Side-chain substitutions in a minibinder against aldose 1-epimerase

The target is aldose 1-epimerase from a Chloroflexota bacterium.

Target sequence: MVPTVEATGSLPDHGEAWRVPWEVVATGESECVMRAEGHAVPWRLERRIELGDVVRASYSLSNGGATEIPGYWCAHPLFRYEAGMEIDIGARLMGFAEGKSGKFFMPRGEIDHAGLRWRGGQAIEIAWDREATPYCGIWICNGDLGGYRQVAIEPATGGGDRPDSDEPPPMLAPGQVMSWWLEIRAG

Starting binder sequence: SFLSKFYKNGFSFLFGLLQAVAEMPPDEFLKEYDEFIKEVAKTENQKKFLKKSKKFLKKFLKKN

This is the structural model for those sequences.
Amino acid sequence: MVPTVEATGSLPDHGEAWRVPWEVVATGESECVMRAEGHAVPWRLERRIELGDVVRASYSLSNGGATEIPGYWCAHPLFRYEAGMEIDIGARLMGFAEGKSGKFFMPRGEIDHAGLRWRGGQAIEIAWDREATPYCGIWICNGDLGGYRQVAIEPATGGGDRPDSDEPPPMLAPGQVMSWWLEIRAG
Amino acid sequence: SFLSKFYKNGFSFLFGLLQAVAEMPPDEFLKEYDEFIKEVAKTENQKKFLKKSKKFLKKFLKKN
């Protein structure tokens, strides 16, 4: 999600990246490079996905405009929540009761990986570049908000759902680039 | 197909597919993913990439 999670000013809810066209720039047997640009904010984002024993996503965010912009980005790996699943964020997070939801951020730099394990034995481990994405949002919904059942582990460049939070991302000067990675392992 | 919506709408390609996997039975998902590959792959490399990504998603899917 770039350049915001929460709607603010002219920026839409969950930012712009889901609303703009993505161009496939290059594709190999085990990799794909994709590119997109912002409409309301002149961000440019390149994403490289590499398939191997782990899946690695590498990101490059730049300022395509003439003035400084916030370098805000947040992952949105959204999974089905089930009661009794294991959520490991450095310690085991106790789940939410039926009809409850919540969002919070881990303290800056506290974790650089998290694990999810469903009761049926499926598991995911997410690891990230703690230097460039030192924040991690945690979202859980157990039948709240119209009945959704969702969990998200959200590595981010800033410590809130908006670039102007008390935990802001770095600012990008015109043409300046910031880069980071995520890794996802199944099993 | 349903899965092509995630690709066209700029969601994370892999993260969007993981969400769809979590919400649909494994056999149904794998069938939909094969149709997704046919719909979106324009080159042989894209087809190979998407088939390899299917192997990763199968590791996530639990045998019923």

All structures and binding effects described here are computed rather than measured.

Trial 1. Binding is evaluated for L14R, which is predicted to hurt it. In the parent sequence, the best design so far, L14 on the binder's helix 2 rests against target V55. Arginine brings a charge to this nonpolar contact, probably a poor match, although the variant cannot be placed reliably on the target. Leucine stays.

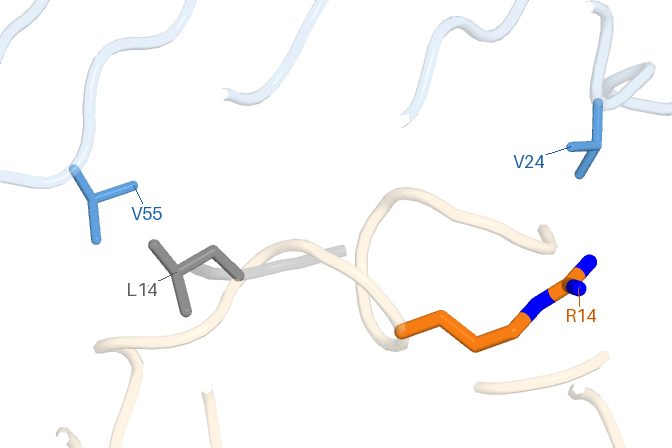
L14R laid onto the earlier pose, with the old side chain in gray, the new one in orange and target V24 and V55 in blue. Dashes in these pictures mark polar contacts in a single prediction; the text follows the consensus of the predictions, so the two can differ.

Trial 2. The Y7F/A22I/K52I variant is predicted to bind worse and is dropped. Binder Y7 on helix 1 normally touches target V24, and A22 on helix 2 meets target R80. On helix 4, K52 hydrogen-bonds to target S30 and lies along L51. Isoleucine cannot make that side-chain bond, but with three substitutions and no dependable model of the complex, the cause remains open.

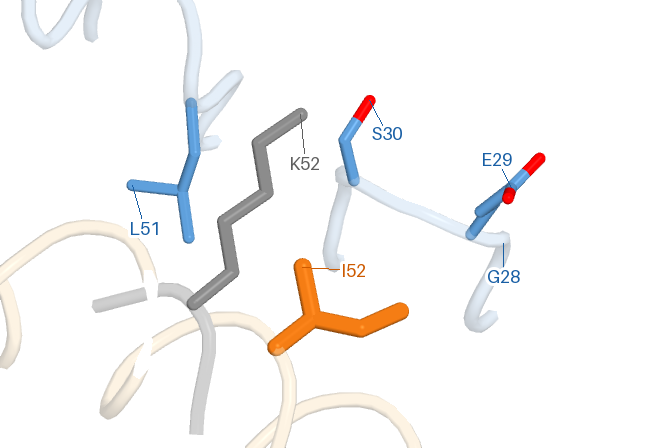
K52I beside target G28, E29, S30 and L51.

Trial 3. The binder bearing F11N/Q19S/F56E is expected to engage the target far less tightly than the parent sequence, which is retained. Beforehand, loop residue F11 only grazes target R47, Q19 contacts target L78, and F56 sits against target V55, I184 and A186. A carboxylate facing that hydrophobic patch is a plausible liability, though F56E is not isolated and the new arrangement is uncertain.

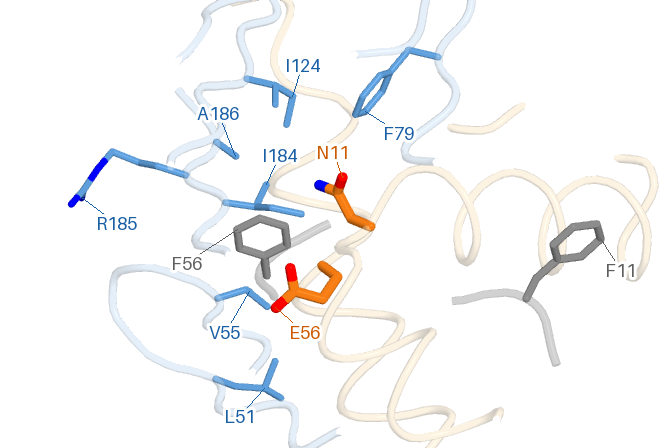
F11N and F56E laid onto the earlier pose, with target residues including V55, I184 and A186.

Trial 4. Taken as a set, F13M/F15H/Q46V appears to disfavor predicted binding and is discarded. In the parent sequence, F13 meets target I49, F15 nestles among target P77, L182 and I184, and Q46 touches target T27. Helix 2 trades two phenyl rings for a flexible chain and a smaller, polar ring, which may weaken its hydrophobic contacts. No trustworthy structure is available to check this.

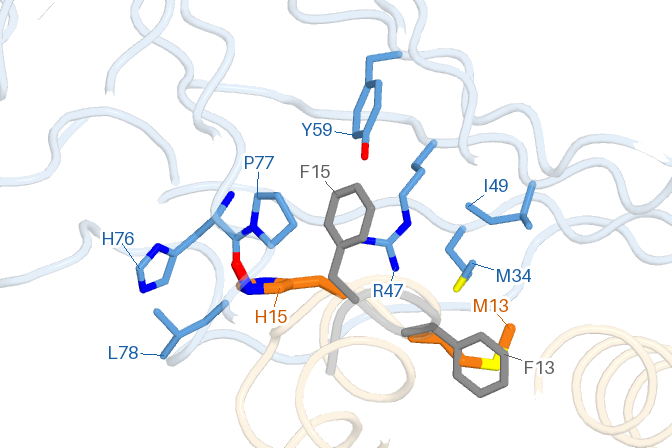
F15H and F13M with target residues including M34, I49 and P77.

Trial 5. With A22F, predicted binding improves greatly. The small alanine on helix 2 contacts only target R80, whereas phenylalanine reaches target F79, W118, Q122 and I124. The ring seems to fill a largely hydrophobic pocket that a methyl group leaves empty. Helix 4 adjusts as well. Binder F56 exchanges target A186 for V54, while binder F60 leaves target W118, meets R185 and forms a hydrogen bond from its own backbone to Q122. This variant becomes the parent sequence.

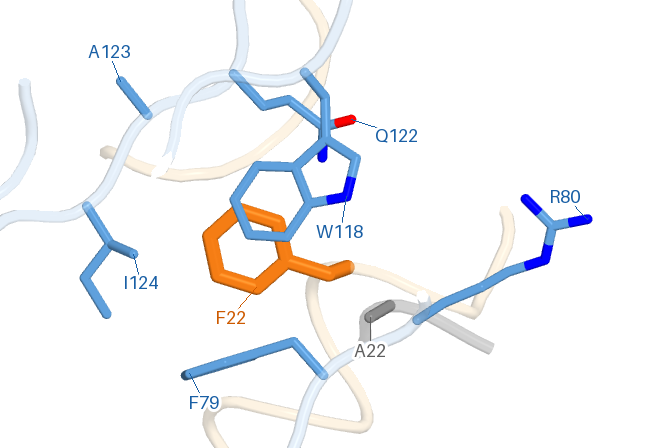
A22F among target F79, R80, W118, Q122 and I124.

Trial 6. Evaluation of K48F predicts that it hurts binding badly, so lysine stays. K48 on helix 4 lies against target E29, where a positive side chain complements a negative one. A phenyl ring offers the carboxylate no such partner, which may explain the loss, but the variant's own contacts cannot be assigned with confidence.

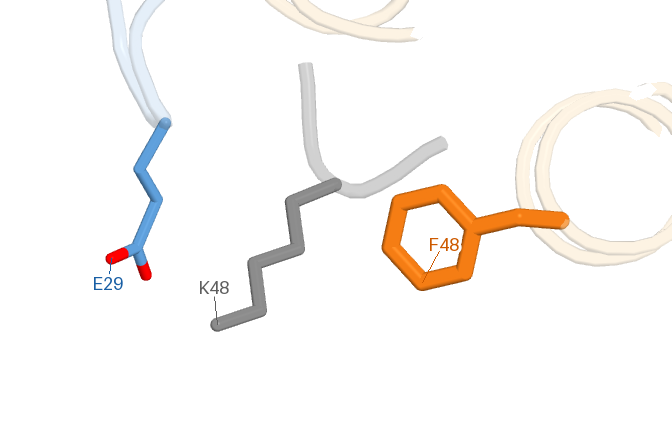
K48F laid onto the earlier pose beside target E29.

Trial 7. The F60G variant is computed to bind far worse and is dropped. F60 on helix 4 covers target I124, R185 and A186, while glycine merely brushes Q122 and A186 and loses the backbone hydrogen bond. Glycine may also loosen the helix. The effects extend to helix 2, where L14 loses target I184 and F15 loses target P77 and L182. New contacts, from binder S12 to target W22 and binder F56 to target A186, do not make up the difference.

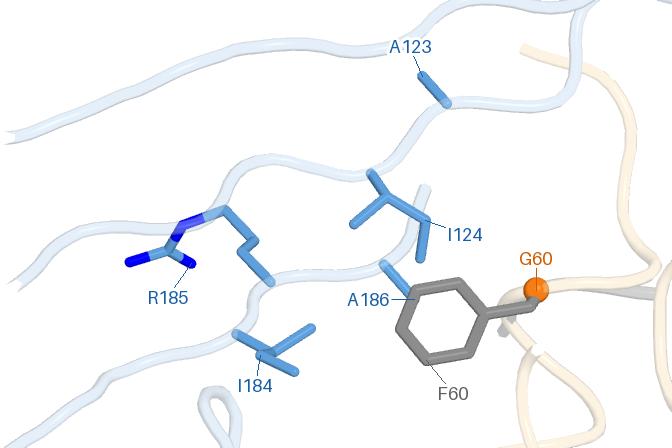
F60G near target I124, R185 and A186.

Trial 8. The binder bearing Q19M/F22V/F49G is modelled as engaging far less tightly than the parent sequence and is set aside. Q19 normally meets target L78, and F22 occupies the pocket by target F79 and W118. F49 on helix 4 spreads across target T27, E29, S30, E31, C32, I49 and L51. Removing two well-embedded rings probably costs much of the fit, although the shares cannot be separated and no clear binding mode emerges.

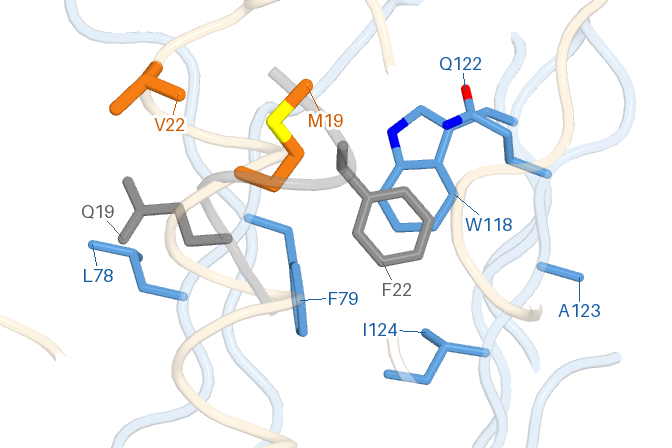
F22V and Q19M laid onto the earlier pose near target L78, F79, W118 and I124.

Trial 9. Taken on its own, Q19Y appears to disfavor binding in the prediction. Tyrosine on helix 2 keeps glutamine's contact with target L78 and adds F79. However, binder F22 loses target I124, binder F56 loses target V54, and the backbone of binder F60 no longer bonds to target Q122. The larger side chain may gain its local contact by disturbing the fit elsewhere. Glutamine is retained.

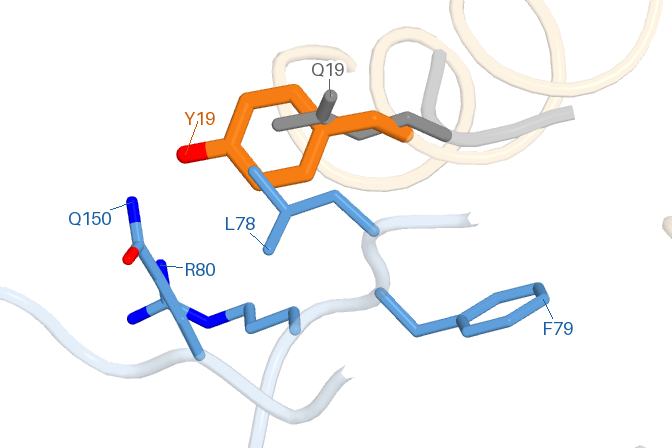
Q19Y beside target L78, F79, R80 and Q150.

Trial 10. With F15L/G16Y/S53M, predicted binding is essentially unaffected, and the parent sequence stands. On helix 2, L15 keeps target P77 but gives up L182 and I184, while position 16 makes no lasting contact as glycine or tyrosine. On helix 4, M53 settles against target L51, which serine scarcely reaches. Binder E23 also gains a hydrogen bond to the backbone of target R80. Gains and losses may be cancelling.

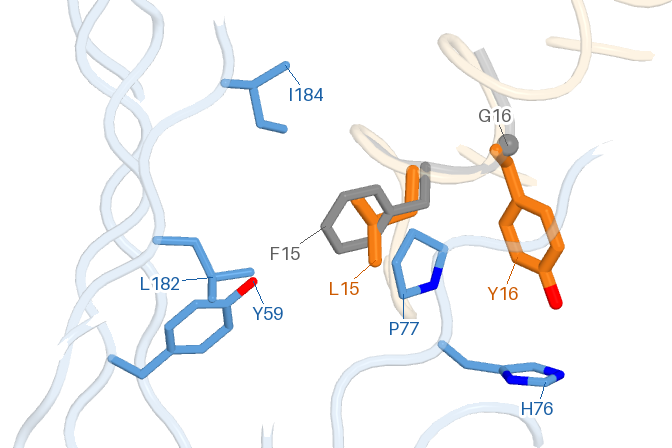
F15L and G16Y with target Y59, H76, P77, L182 and I184.

Trial 11. Binding is evaluated for F15L alone, which is predicted to hurt it severely. Leucine is hydrophobic but probably too small to span target P77, L182 and I184 as phenylalanine does, though this variant's placement is unreliable. The comparison with trial 10 suggests that G16Y, S53M or both compensate there for a costly substitution. F15 stays.

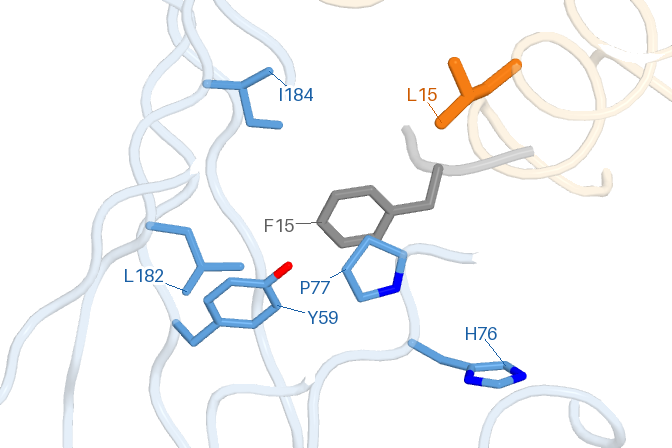
F15L laid onto the earlier pose near target P77, L182 and I184.

Trial 12. The F56R variant is expected to bind far worse and is dropped. F56 on helix 4 lies against target V54, V55 and I184, all aliphatic. No convincing complex is obtained with arginine. Together with the glutamate variant in trial 3, this suggests that the patch suits a nonpolar ring better than a charge of either sign.

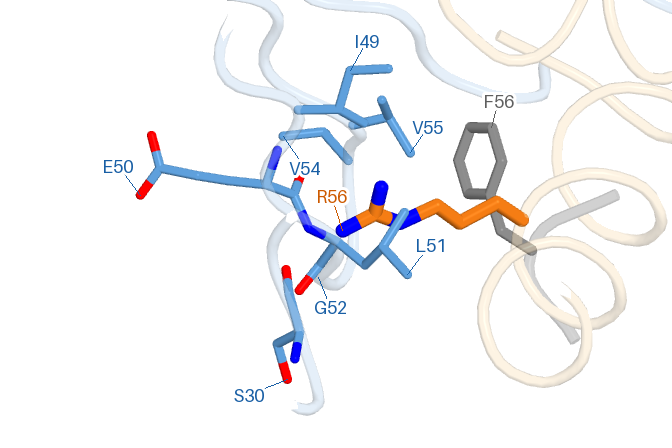
F56R laid onto the earlier pose near target L51, V54 and V55.

Trial 13. The binder bearing F13M is predicted to hold the target far less tightly than the parent sequence does. F13 on helix 2 contacts target M34 and I49, whereas methionine only skims R47. Binder F56 and F60 also lose target V54 and R185, respectively. Hydrophobicity alone seems insufficient here, and the flat, rigid shape of the ring may matter. F13 is kept.

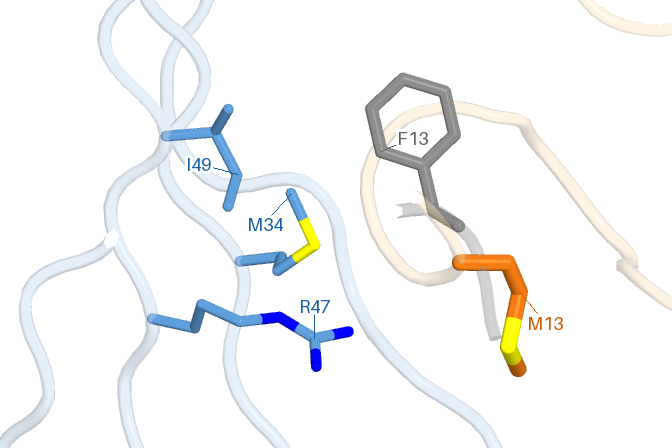
F13M beside target M34, R47 and I49.

Trial 14. By itself, F22P appears to disfavor computed binding and is not adopted. Proline vacates the pocket formed by target F79, W118, Q122 and I124, making only a glancing contact with R80. Lacking an amide hydrogen, it may also distort helix 2. Binder E23 gains target R80 and binder F56 shifts from target V54 to R185 and A186, but binder F15 loses target P77 and L182.

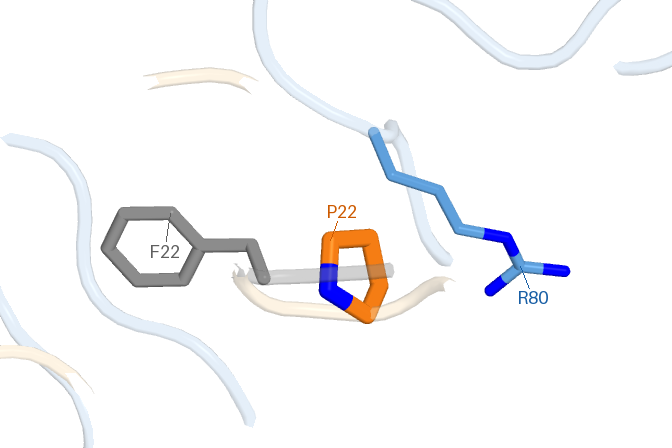
F22P near target R80, with the old binder laid onto the new pose.

Trial 15. With N9D/L18F/K48E, predicted binding suffers greatly, so the parent sequence is unchanged. N9 on helix 1 normally hydrogen-bonds to the backbone of target W18, L18 fits against target F79, I124 and I184, and K48 meets target E29. Aspartate lacks asparagine's hydrogen-bond donor, phenylalanine may crowd the leucine's site, and glutamate may repel target E29. Any of these could contribute, and the variant's geometry is too uncertain to decide.

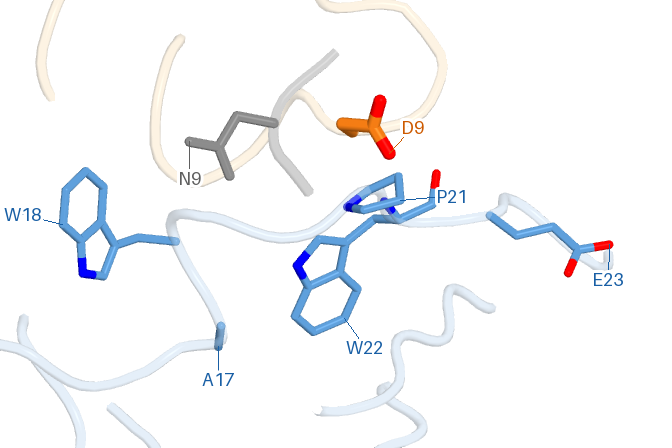
N9D laid onto the earlier pose near target A17, W18 and W22.

Trial 16. Evaluation of F13A predicts a large loss of binding, and phenylalanine again stays. Alanine loses target M34 and I49 and finds no stable partner. Binder F11 picks up target C32 and binder L14 moves from target I184 to I49, while binder F60 loses its bond to target Q122. As with methionine, the likely cause is the missing ring.

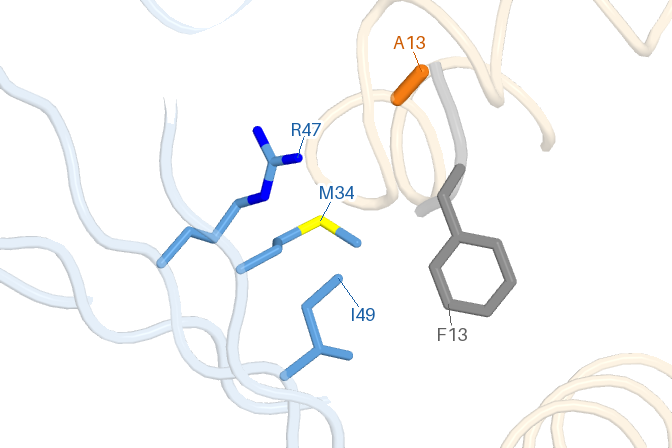
F13A beside target M34, R47 and I49.

Trial 17. The N45K/Q46E/S53M variant is predicted to bind better and is kept. All three substitutions lie on helix 4. K45 still touches target G28 but loses asparagine's contact with T27, including the hydrogen bond to its backbone. E46 meets target T27 as glutamine does, and M53 turns a marginal contact with target L51 into a firm one. Elsewhere, binder F22 adds target A123 and binder L14 loses target I184. Methionine against leucine is a plausible hydrophobic gain, also seen in trial 10, but no variant isolates it.

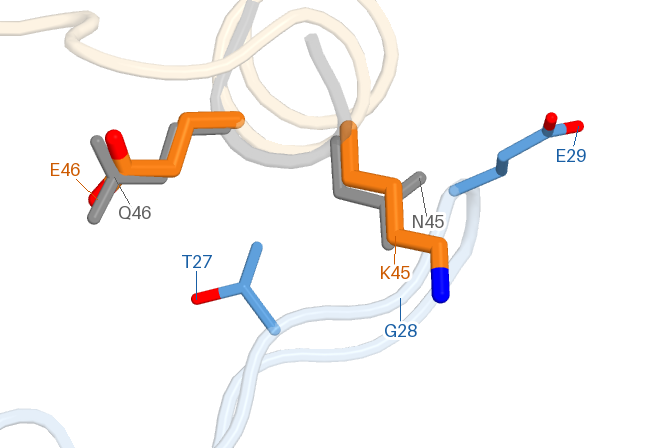
N45K and Q46E beside target T27, G28 and E29.

The best design overall is the trial 17 variant, which carries A22F/N45K/Q46E/S53M and is predicted to bind far better than the start.

Final binder sequence: SFLSKFYKNGFSFLFGLLQAVFEMPPDEFLKEYDEFIKEVAKTEKEKKFLKKMKKFLKKFLKKN

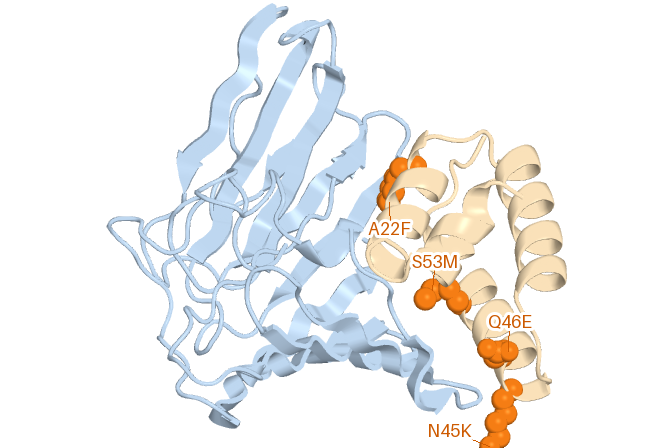
The whole final complex, with the target in pale blue, the binder in pale orange and the side chains that differ from the start as orange spheres.

Against this target, the predictions favor an interface carried by aromatic side chains on binder helices 2 and 4. Single substitutions support F13 against target M34 and I49, F15 against target P77, L182 and I184, and F22 in the pocket by target F79 and W118. They likewise support F56 against target V54, V55 and I184, and F60 against target I124, R185 and A186. Binder L18, F49 and M53 extend this hydrophobic surface, though they are tested only in combinations.

Among polar positions, the predictions favor K48, which forms a salt bridge with target E29 in the final model, and glutamine over tyrosine at position 19. With less certainty, they favor keeping the hydrogen-bonding binder residues N9 and K52. They argue against shrinking the interface phenylalanines, even to other hydrophobic residues, placing charges at binder positions 14 or 56, and removing the positive charge that faces target E29.